A leucine on the target's first helix, flanked in sequence by glutamates, offers a binder a greasy foothold amid charged side chains. The target is phosphoribosylpyrophosphate synthetase from Pricia antarctica, possibly just one domain of it.

Target sequence: MEDEYAKHELEFIKEYKEKGFTDNFRIVKGKLISSETSQEFEPTDLMIMGENRFEGMSNPSDLSILYAIKAPDGLKGTLLMAYGPNADISQHEFIEQIPEADQADRVDEPL

The starting design is a helical minibinder of 92 residues: SNSELGRRFSEQEFEDLLRIRATTIADTMYNKFAREGRMSPAEFMREFRAALEEAAREFNNFLREHGVEPISERTLERIREEAMQMLRELLQ

The predicted pose of the binder on its target:
């Protein structure tokens, strides 16, 4: 039986890693933070290269968004955020300030 | 591991996804806790642990429903402790 849920999260994370987006980014204390380097970034340092939305594995109201993000000095990674009722407004306010890449530079291709 | 899911992804990939989700929960709850400030740090840590336990249970239910060996309790405890330590560092 084909599994839509795992195909969404695991597949997209794996595809982004294959494209060099291997860091795990976090938004906490008003900054985007690299898990690999501990560097902190402001929204204007960053570029959104892709976006995917998912329902929760067991609970459809557990919504999430996966972003592919480019940071300075060639650092690239993904950010998983809660979306919907469990969302943190401050993380979404941060994301809204990040420039989005032009279509030609995006890495979130439909399959 | 007879399912399509278990053939396409390794045990480590499932564990890594759960770690990413645990980190997302930690960061989300910390940001809300810091902004709202209505509970003690001890109360907050208890709520966080409960949220992690629920997320892990839901993740293993998903794995079982799709014919994948659930993440062992020993590994779940390790992932929880990693996330708890991450949150303790944020609270410093």
């Amino acid at each position: 039986m084909e599994d839509e849920y795992a195909k969404h999260e695991l597949e997209f994370i794996k595809e982004y890693k294959e494209k060099g987006f291997t860091d795990n980014f976090r938004i906490v204390k008003g900054k985007l933070i690299s898990s690999e380097t501990s560097q902190e970034f402001e929204p204007t340092d960053l570029m959104i290269m892709g976006e995917n939305r998912f329902e929760g594995m067991s609970n459809p109201s557990d919504l999430s968004i996966l972003y592919a993000i480019k940071a300075p000095d060639g650092l690239k990674g993904t950010l998983l955020m809660a979306y919907g009722p469990n969302a943190d407004i401050s993380q979404h306010e941060f994301i809204e300030q990040i420039p989005e890449a032009d279509q030609a530079d995006r890495v979130d291709e439909p399959l | 591991s007879n399912s399509e899911l278990g053939r396409r992804f390794s045990e480590q990939e499932f564990e890594d996804l759960l770690r990413i989700r645990a980190t997302t929960i930690a960061d989300t709850m910390y940001n809300k806790f810091a902004r709202e400030g209505r509970m003690s740090p001890a109360e907050f840590m208890r709520e966080f642990r409960a949220a992690l336990e629920e997320a892990a249970r839901e993740f293993n239910n998903f794995l079982r429903e799709h014919g994948v060996e659930p993440i062992s309790e020993r590994t779940l405890e390790r992932i929880r402790e990693e996330a708890m330590q991450m949150l303790r560092e944020l609270l410093q």

Every structure and binding outcome here is predicted by computation, not measured. Replaced residues are always the binder's, and the partners they touch are the target's.

## Trial 1: Helices 2 and 3

What comes of Arg21 to Phe, Thr24 to Ser, Glu58 to Ala and Phe59 to Ala? Arg21 pairs with target Glu9 and, like Phe59, touches Met57. Thr24 hydrogen-bonds to the Leu80 backbone, and Glu58 meets Ser58.

The variant ranks far lower than the start. No reliable pose emerges, so lost anchoring is only a possible explanation.

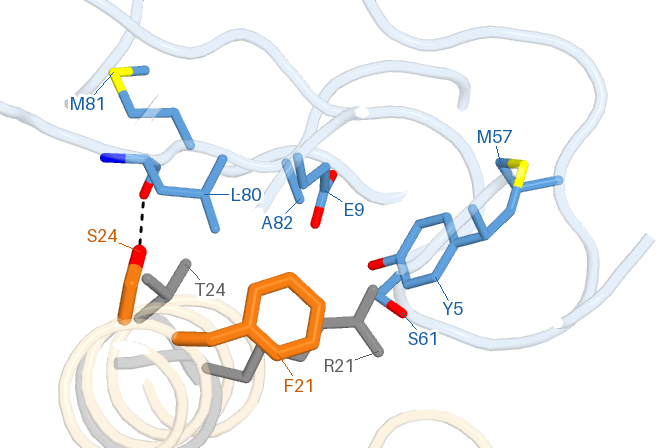
Arg21 to Phe and Thr24 to Ser near target Glu9, Met57 and Leu80, with old side chains gray, new ones orange and target residues blue. Only one of the repeated predictions is pictured each time, with dashes for its possible hydrogen bonds; the description keeps to bonds found in a majority of the models.

## Trial 2: Along helix 2

How do Thr23 to Arg, Asp27 to Leu, Thr28 to Ile and Lys32 to Pro fare? Thr23 and Asp27 contact target Arg26, while Thr28 and Lys32 touch Asp88.

They are predicted to weaken binding. The pose shifts, Arg23 and Leu27 meet target Leu80, and binder Thr24 loses its hydrogen bond. Proline may also distort the helix.

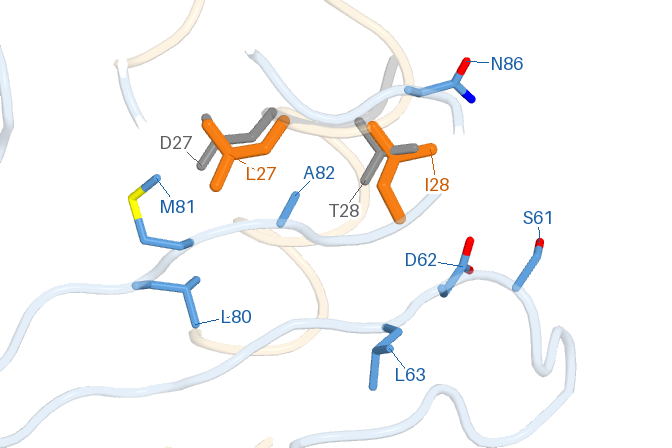
Thr28 to Ile and Asp27 to Leu near target Asp62, Leu80 and Ala82, with the old binder overlaid on the new pose.

## Trial 3: Scattered positions

What about Glu4 to His, Phe9 to Val, Thr24 to Val and Lys32 to Tyr? Glu4 grazes the target's N-terminus, Phe9 covers Leu10, and Thr24 and Lys32 hydrogen-bond to target backbone.

This set scores far below the running best and has no dependable pose. Valine lacks threonine's hydroxyl and phenylalanine's reach, and either loss could matter.

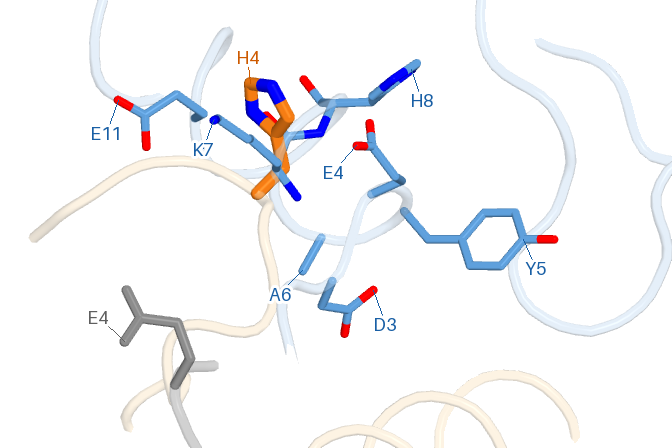
Glu4 to His near target Asp3 and Lys7, with the variant overlaid on the earlier pose.

## Trial 4: Positions 9 and 86

What follows from Phe9 to Leu and Met86 to Asp? Phe9 lies against target Leu10 and Glu11, and Met86 against Arg26.

The pair is predicted to be harmful. Leu9 reaches only Leu10, and Asp86 forms no lasting contact despite its opposite charge to Arg26. Reduced packing is a plausible cause.

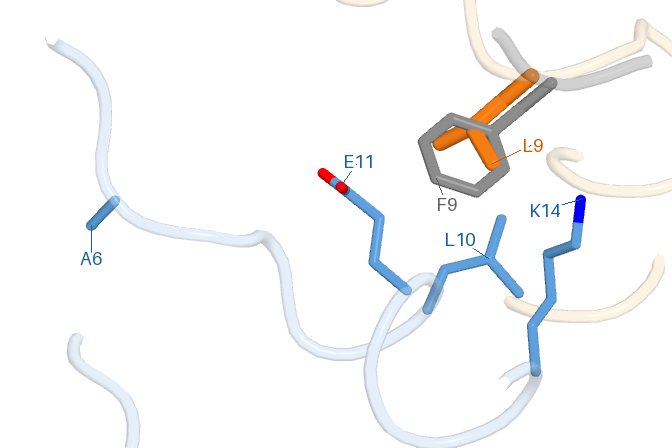
Phe9 to Leu beside target Leu10 and Glu11.

## Trial 5: Moving a charge

Where do Phe9 to Glu and Glu13 to Ile lead? Phe9 covers target Leu10 and Glu11, and Glu13 forms a salt bridge with Lys14.

They are predicted to impair binding severely. Neither new residue holds a contact, and binder Arg8 loses its bridge to Glu11. An acid probably suits neither the greasy Leu10 nor the acidic Glu11.

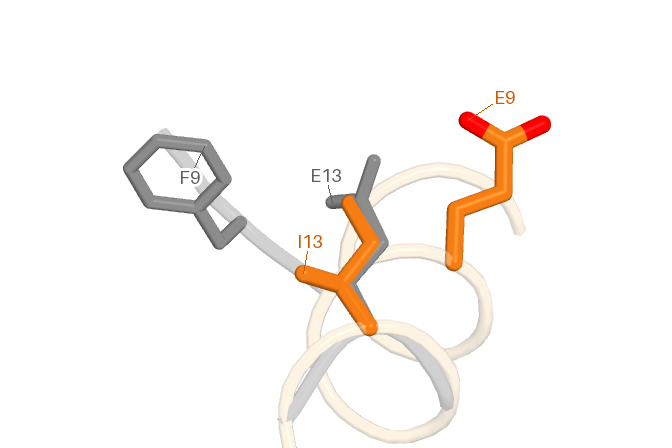
Phe9 to Glu and Glu13 to Ile, with the old binder overlaid on the new pose.

## Trial 6: Positions 8 and 23

What do Arg8 to Trp and Thr23 to Asp do? Arg8 pairs with target Glu11, and Thr23 rests on Arg26.

The design ranks far lower. Trp8 makes a backbone hydrogen bond with Lys14, and Asp23 only brushes Arg26. The missing salt bridge and packing may both count.

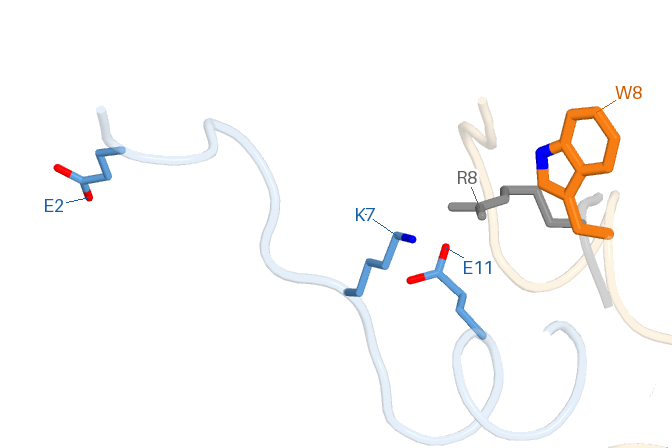
Arg8 to Trp near target Lys7 and Glu11.

## Trial 7: Two phenylalanines

How do Phe9 to Tyr and Phe14 to Asn compare? Both original rings press against target Leu10.

The variant scores below the running best. Tyr9 keeps its packing and hydrogen-bonds to Glu11, but Asn14 hardly reaches Leu10, suggesting a cost to uncovering that leucine.

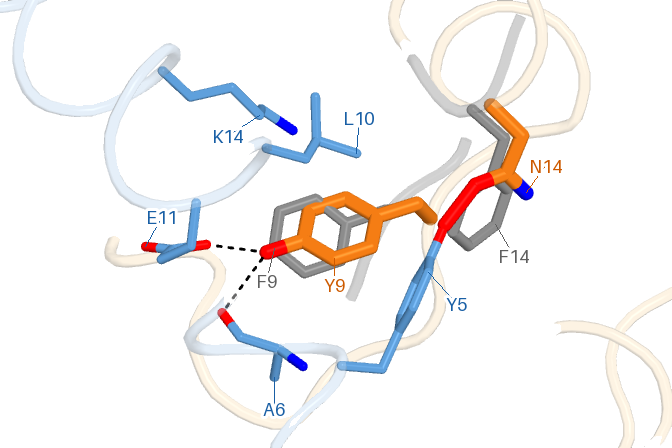
Phe9 to Tyr and Phe14 to Asn around target Leu10 and Glu11.

## Trial 8: Charged positions

What happens with Glu4 to Arg, Glu13 to Asp, Lys32 to Met and Glu58 to Lys? Glu4 skims the target's N-terminus, Glu13 pairs with Lys14, Lys32 bonds to the Asn86 backbone, and Glu58 sits near the like-charged Asp62.

The set is predicted to be harmless, ranking about level, and is not kept. Asp13 preserves its bridge and Lys58 gains one with Asp62, while Arg4 and Met32 make little or no contact. Gains and losses may cancel.

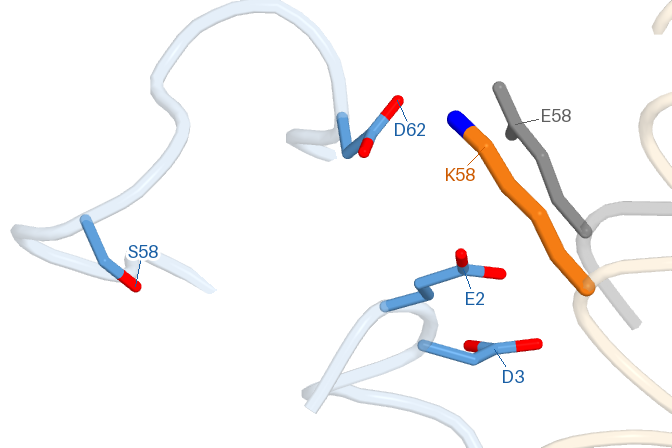
Glu58 to Lys near target Ser58 and Asp62.

## Trial 9: Positions 9 and 35

And Phe9 to Tyr with Arg35 to Gln? Phe9 touches target Leu10 and Glu11, while Arg35 bridges to Asp88 and hydrogen-bonds to Ser90.

Binding is predicted to weaken. Tyr9 still packs and Gln35 still bonds to Ser90, so the lost bridge is a suspect, although tyrosine may carry its own cost.

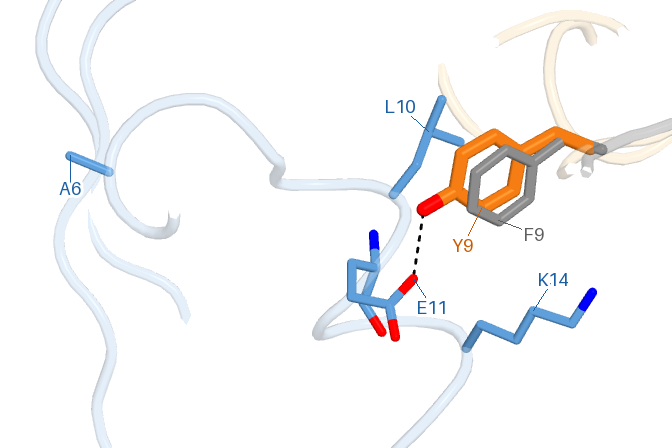
Phe9 to Tyr beside target Leu10, Glu11 and Lys14.

## Trial 10: Mostly helix 3

What results from Glu13 to Tyr, Asn61 to Ser, Phe62 to Ile and His66 to Asn? Glu13 pairs with target Lys14, Asn61 has no stable partner, Phe62 nestles among Asp3, Tyr5, Ala6 and Met57, and His66 bonds to Asp3.

The design scores far below the running best. It cannot be placed reliably, though losing the ring and the bridge could be responsible.

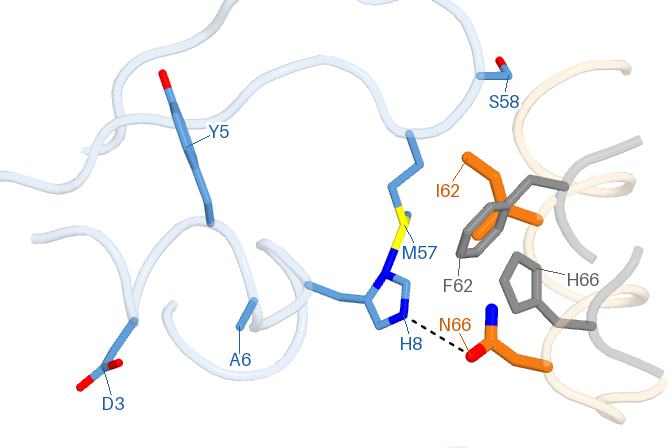
Phe62 to Ile and His66 to Asn near target Asp3, Ala6 and Met57.

## Trial 11: Positions 26 and 65

What do Ala26 to Leu and Glu65 to Arg bring? Neither original residue touches the target consistently.

They are predicted to strengthen binding, and both enter the running best. Arg65 forms a salt bridge with target Asp3, while Leu26 just grazes Arg26. The charge reversal seems the likelier contributor, but it is not tested alone.

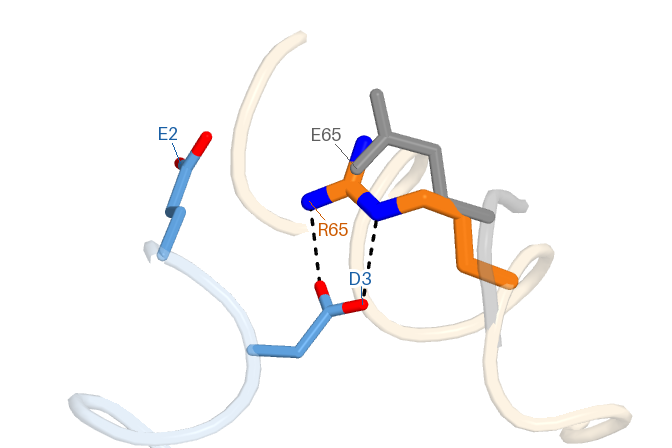
Glu65 to Arg near target Glu2 and Asp3.

## Trial 12: Positions 9 and 23

How does this design take Phe9 to Trp and Thr23 to Asp? Phe9 now spans target Leu10, Glu11 and Lys14, and Thr23 touches Arg26.

It ranks far lower. Trp9 loses touch with Glu11, and Asp23 hydrogen-bonds to Asn24 instead. These modest changes do not explain so large a drop, though trial 6 also contains Asp23.

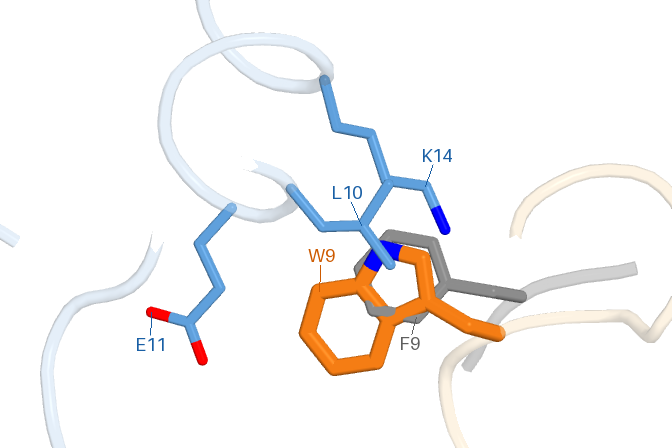
Phe9 to Trp beside target Leu10, Glu11 and Lys14.

## Trial 13: Rings and an arginine

What of Phe14 to Tyr, Tyr30 to Val, Arg35 to Ala and Phe62 to Leu? Phe14 contacts target Leu10, Tyr30 covers Val28 and Lys29, Arg35 now only skims Ile89 and Ser90, and Phe62 meets Asp3 and Ala6.

Together they are predicted to be very harmful. Tyr14 stays on Leu10, but Val30 and Ala35 lose contact and Leu62 turns to Met57. The smaller side chains probably leave gaps.

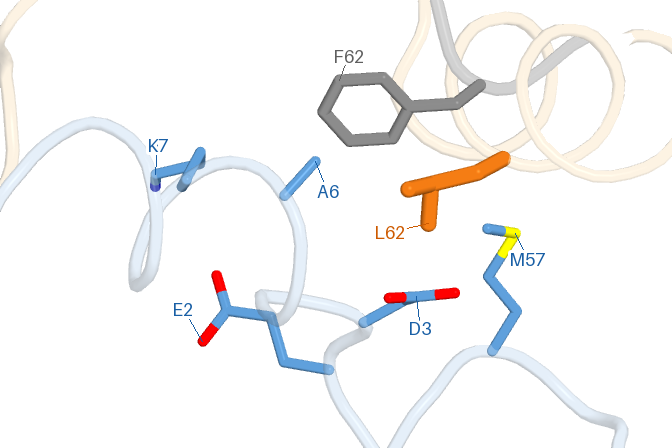
Phe62 to Leu near target Asp3, Ala6 and Met57.

## Trial 14: Positions 66 and 76

How do His66 to Asn and Leu76 to Val fare? His66 leans on target Asp3, and Leu76 has no regular partner.

The ranking is about unchanged, and neither is kept. Asn66 hydrogen-bonds to Asp3 and Lys7, perhaps offsetting the lost packing, while Val76 stays out of contact.

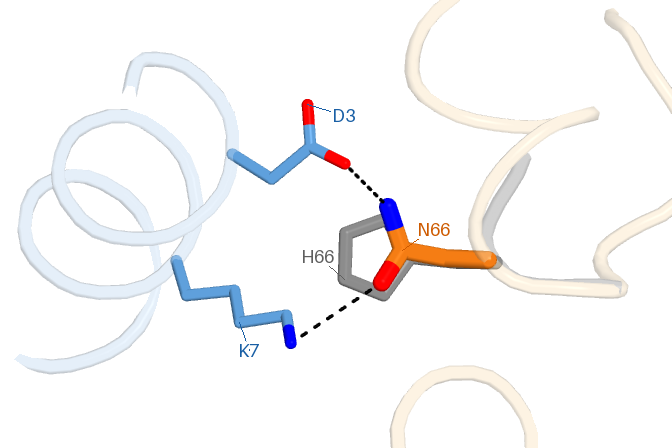
His66 to Asn beside target Asp3 and Lys7.

## Trial 15: Positions 13 and 17

What follows Glu13 to Ser and Leu17 to Met? Glu13 bridges to target Lys14, and Leu17 touches Leu10.

The variant scores about level with the running best, which stands. Ser13 gives up the bridge, but Met17 spreads over Glu9, Leu10 and Ile13, which may compensate.

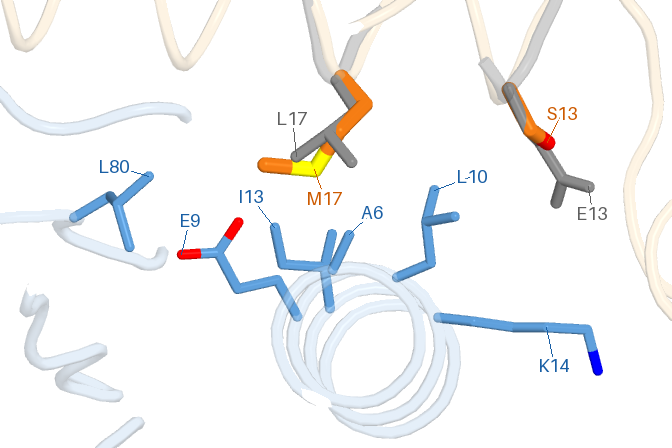
Leu17 to Met and Glu13 to Ser near target Glu9, Leu10, Ile13 and Lys14.

## Trial 16: From helix 2 to helix 3

Where do Leu17 to Tyr, Asp27 to Gly, Arg38 to Lys and His66 to Asn lead? Leu17 touches target Leu10, Asp27 pairs with Arg26, Arg38 has no lasting contact, and His66 rests on Asp3.

The design ranks higher and becomes the running best. Tyr17 covers Glu9, Leu10 and Ile13 and hydrogen-bonds to Glu9. Gly27 makes a backbone hydrogen bond with Gln91, Asn66 bonds to Asp3 and Lys7, and Lys38 stays free. Binder Asp16 gains a bridge to target Lys17, while binder Arg21 loses its bridge to Glu9. Tyrosine plausibly suits this partly greasy, partly acidic patch, but credit belongs to the whole set.

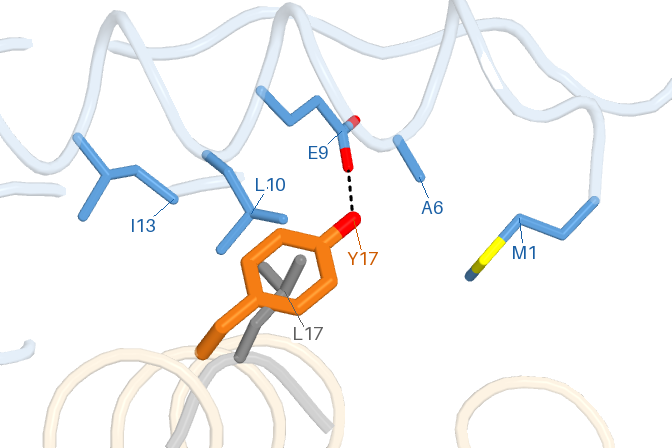
Leu17 to Tyr against target Glu9, Leu10 and Ile13.

## Trial 17: Across the binder

What about Arg8 to Met, Ile20 to Leu, Glu58 to His and Glu69 to Arg? Arg8 pairs with target Glu11, Ile20 sits among Ile13, Asn24 and Leu80, Glu58 brushes Met1, and Glu69 has no stable partner.

They are predicted to impair binding. Met8 touches Lys7 and Glu11 without a salt bridge, and His58 and Arg69 hold no contact. Leu20 keeps the same partners, but binder Thr23 and Thr24 lose contacts, suggesting a disturbed fit.

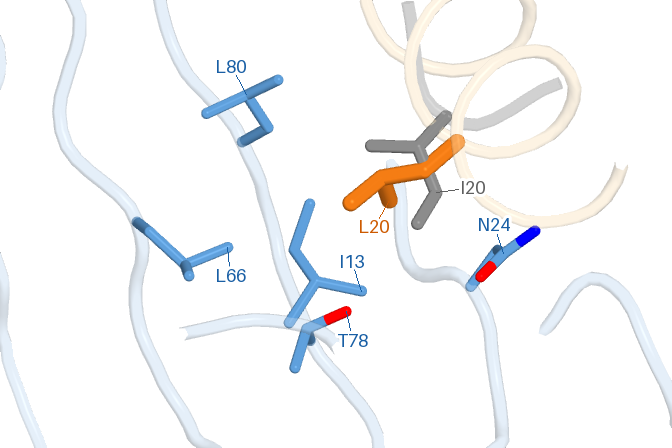
Ile20 to Leu among target Ile13, Asn24 and Leu80.

## Trial 18: Positions 58 and 66

What do Glu58 to Tyr and Asn66 to Gln do? Glu58 grazes target Met1, and Asn66 bonds to Asp3 and Lys7.

The pair scores below the running best. Tyr58 finds no partner, Gln66 loses the hydrogen bonds, and binder Phe59 and Phe62 slip off Met1. The longer amide may be poorly placed.

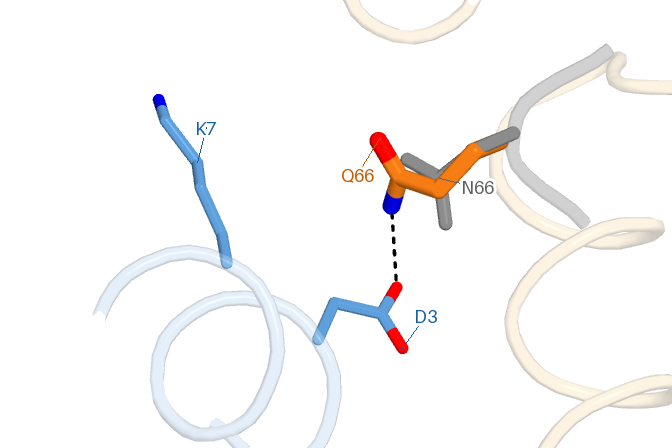
Asn66 to Gln near target Asp3 and Lys7.

## Trial 19: Positions 20 and 23

How do Ile20 to Leu and Thr23 to Ile compare? Ile20 contacts target Ile13, Asn24 and Leu80, and Thr23 hydrogen-bonds to Asn24.

This variant ranks lower. Leu20 retains its partners, and Ile23 touches Asn24 and Arg26 but has no hydroxyl to bond with. That loss may matter, as may leucine's shape, shared with trial 17.

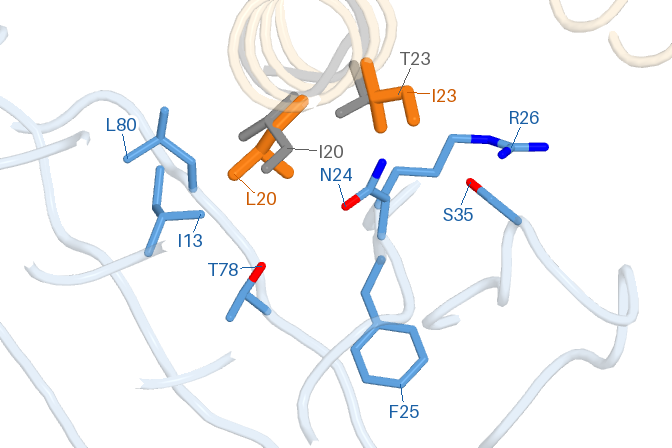
Ile20 to Leu and Thr23 to Ile near target Ile13, Asn24, Arg26 and Leu80.

## The design and its target

Which design is best overall? That of trial 16 ranks far higher than the start and has a confidently predicted interface. It carries Leu17 to Tyr, Ala26 to Leu, Asp27 to Gly, Arg38 to Lys, Glu65 to Arg and His66 to Asn.

Final sequence: SNSELGRRFSEQEFEDYLRIRATTILGTMYNKFAREGKMSPAEFMREFRAALEEAAREFNNFLRRNGVEPISERTLERIREEAMQMLRELLQ

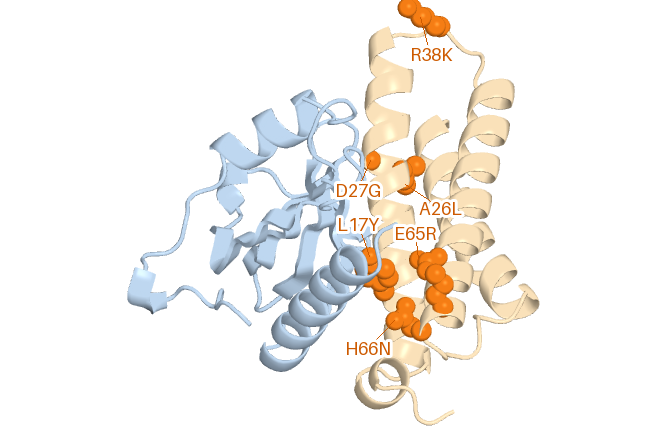
The final complex, with the target pale blue, the binder pale orange and side chains that differ from the start as orange spheres.

What does this target want from a binder? Replacements always come in groups here, so individual preferences are inferred. The predictions favor aromatic cover for target Leu10 and its neighbors, supplied by binder Phe9, Phe14, Tyr17 and Phe62. Along the target's strands, they favor hydrophobic packing from binder Ile20, Tyr30 and Met86, and hydrogen-bonding hydroxyls at Thr23 and Thr24. Binder Asn31 and Leu90 also hold this region but are never varied.

Around that core, the predictions favor complementary charges: binder Arg8, Arg35 and Arg65 facing target Glu11, Asp88 and Asp3, and binder acids at 13 and 16 facing target Lys14 and Lys17. A short amide at binder position 66 fits target Asp3 and Lys7. They argue against shrinking the rings, replacing Phe9 even with another aromatic, or placing leucine at 20, aspartate at 23 or proline at 32.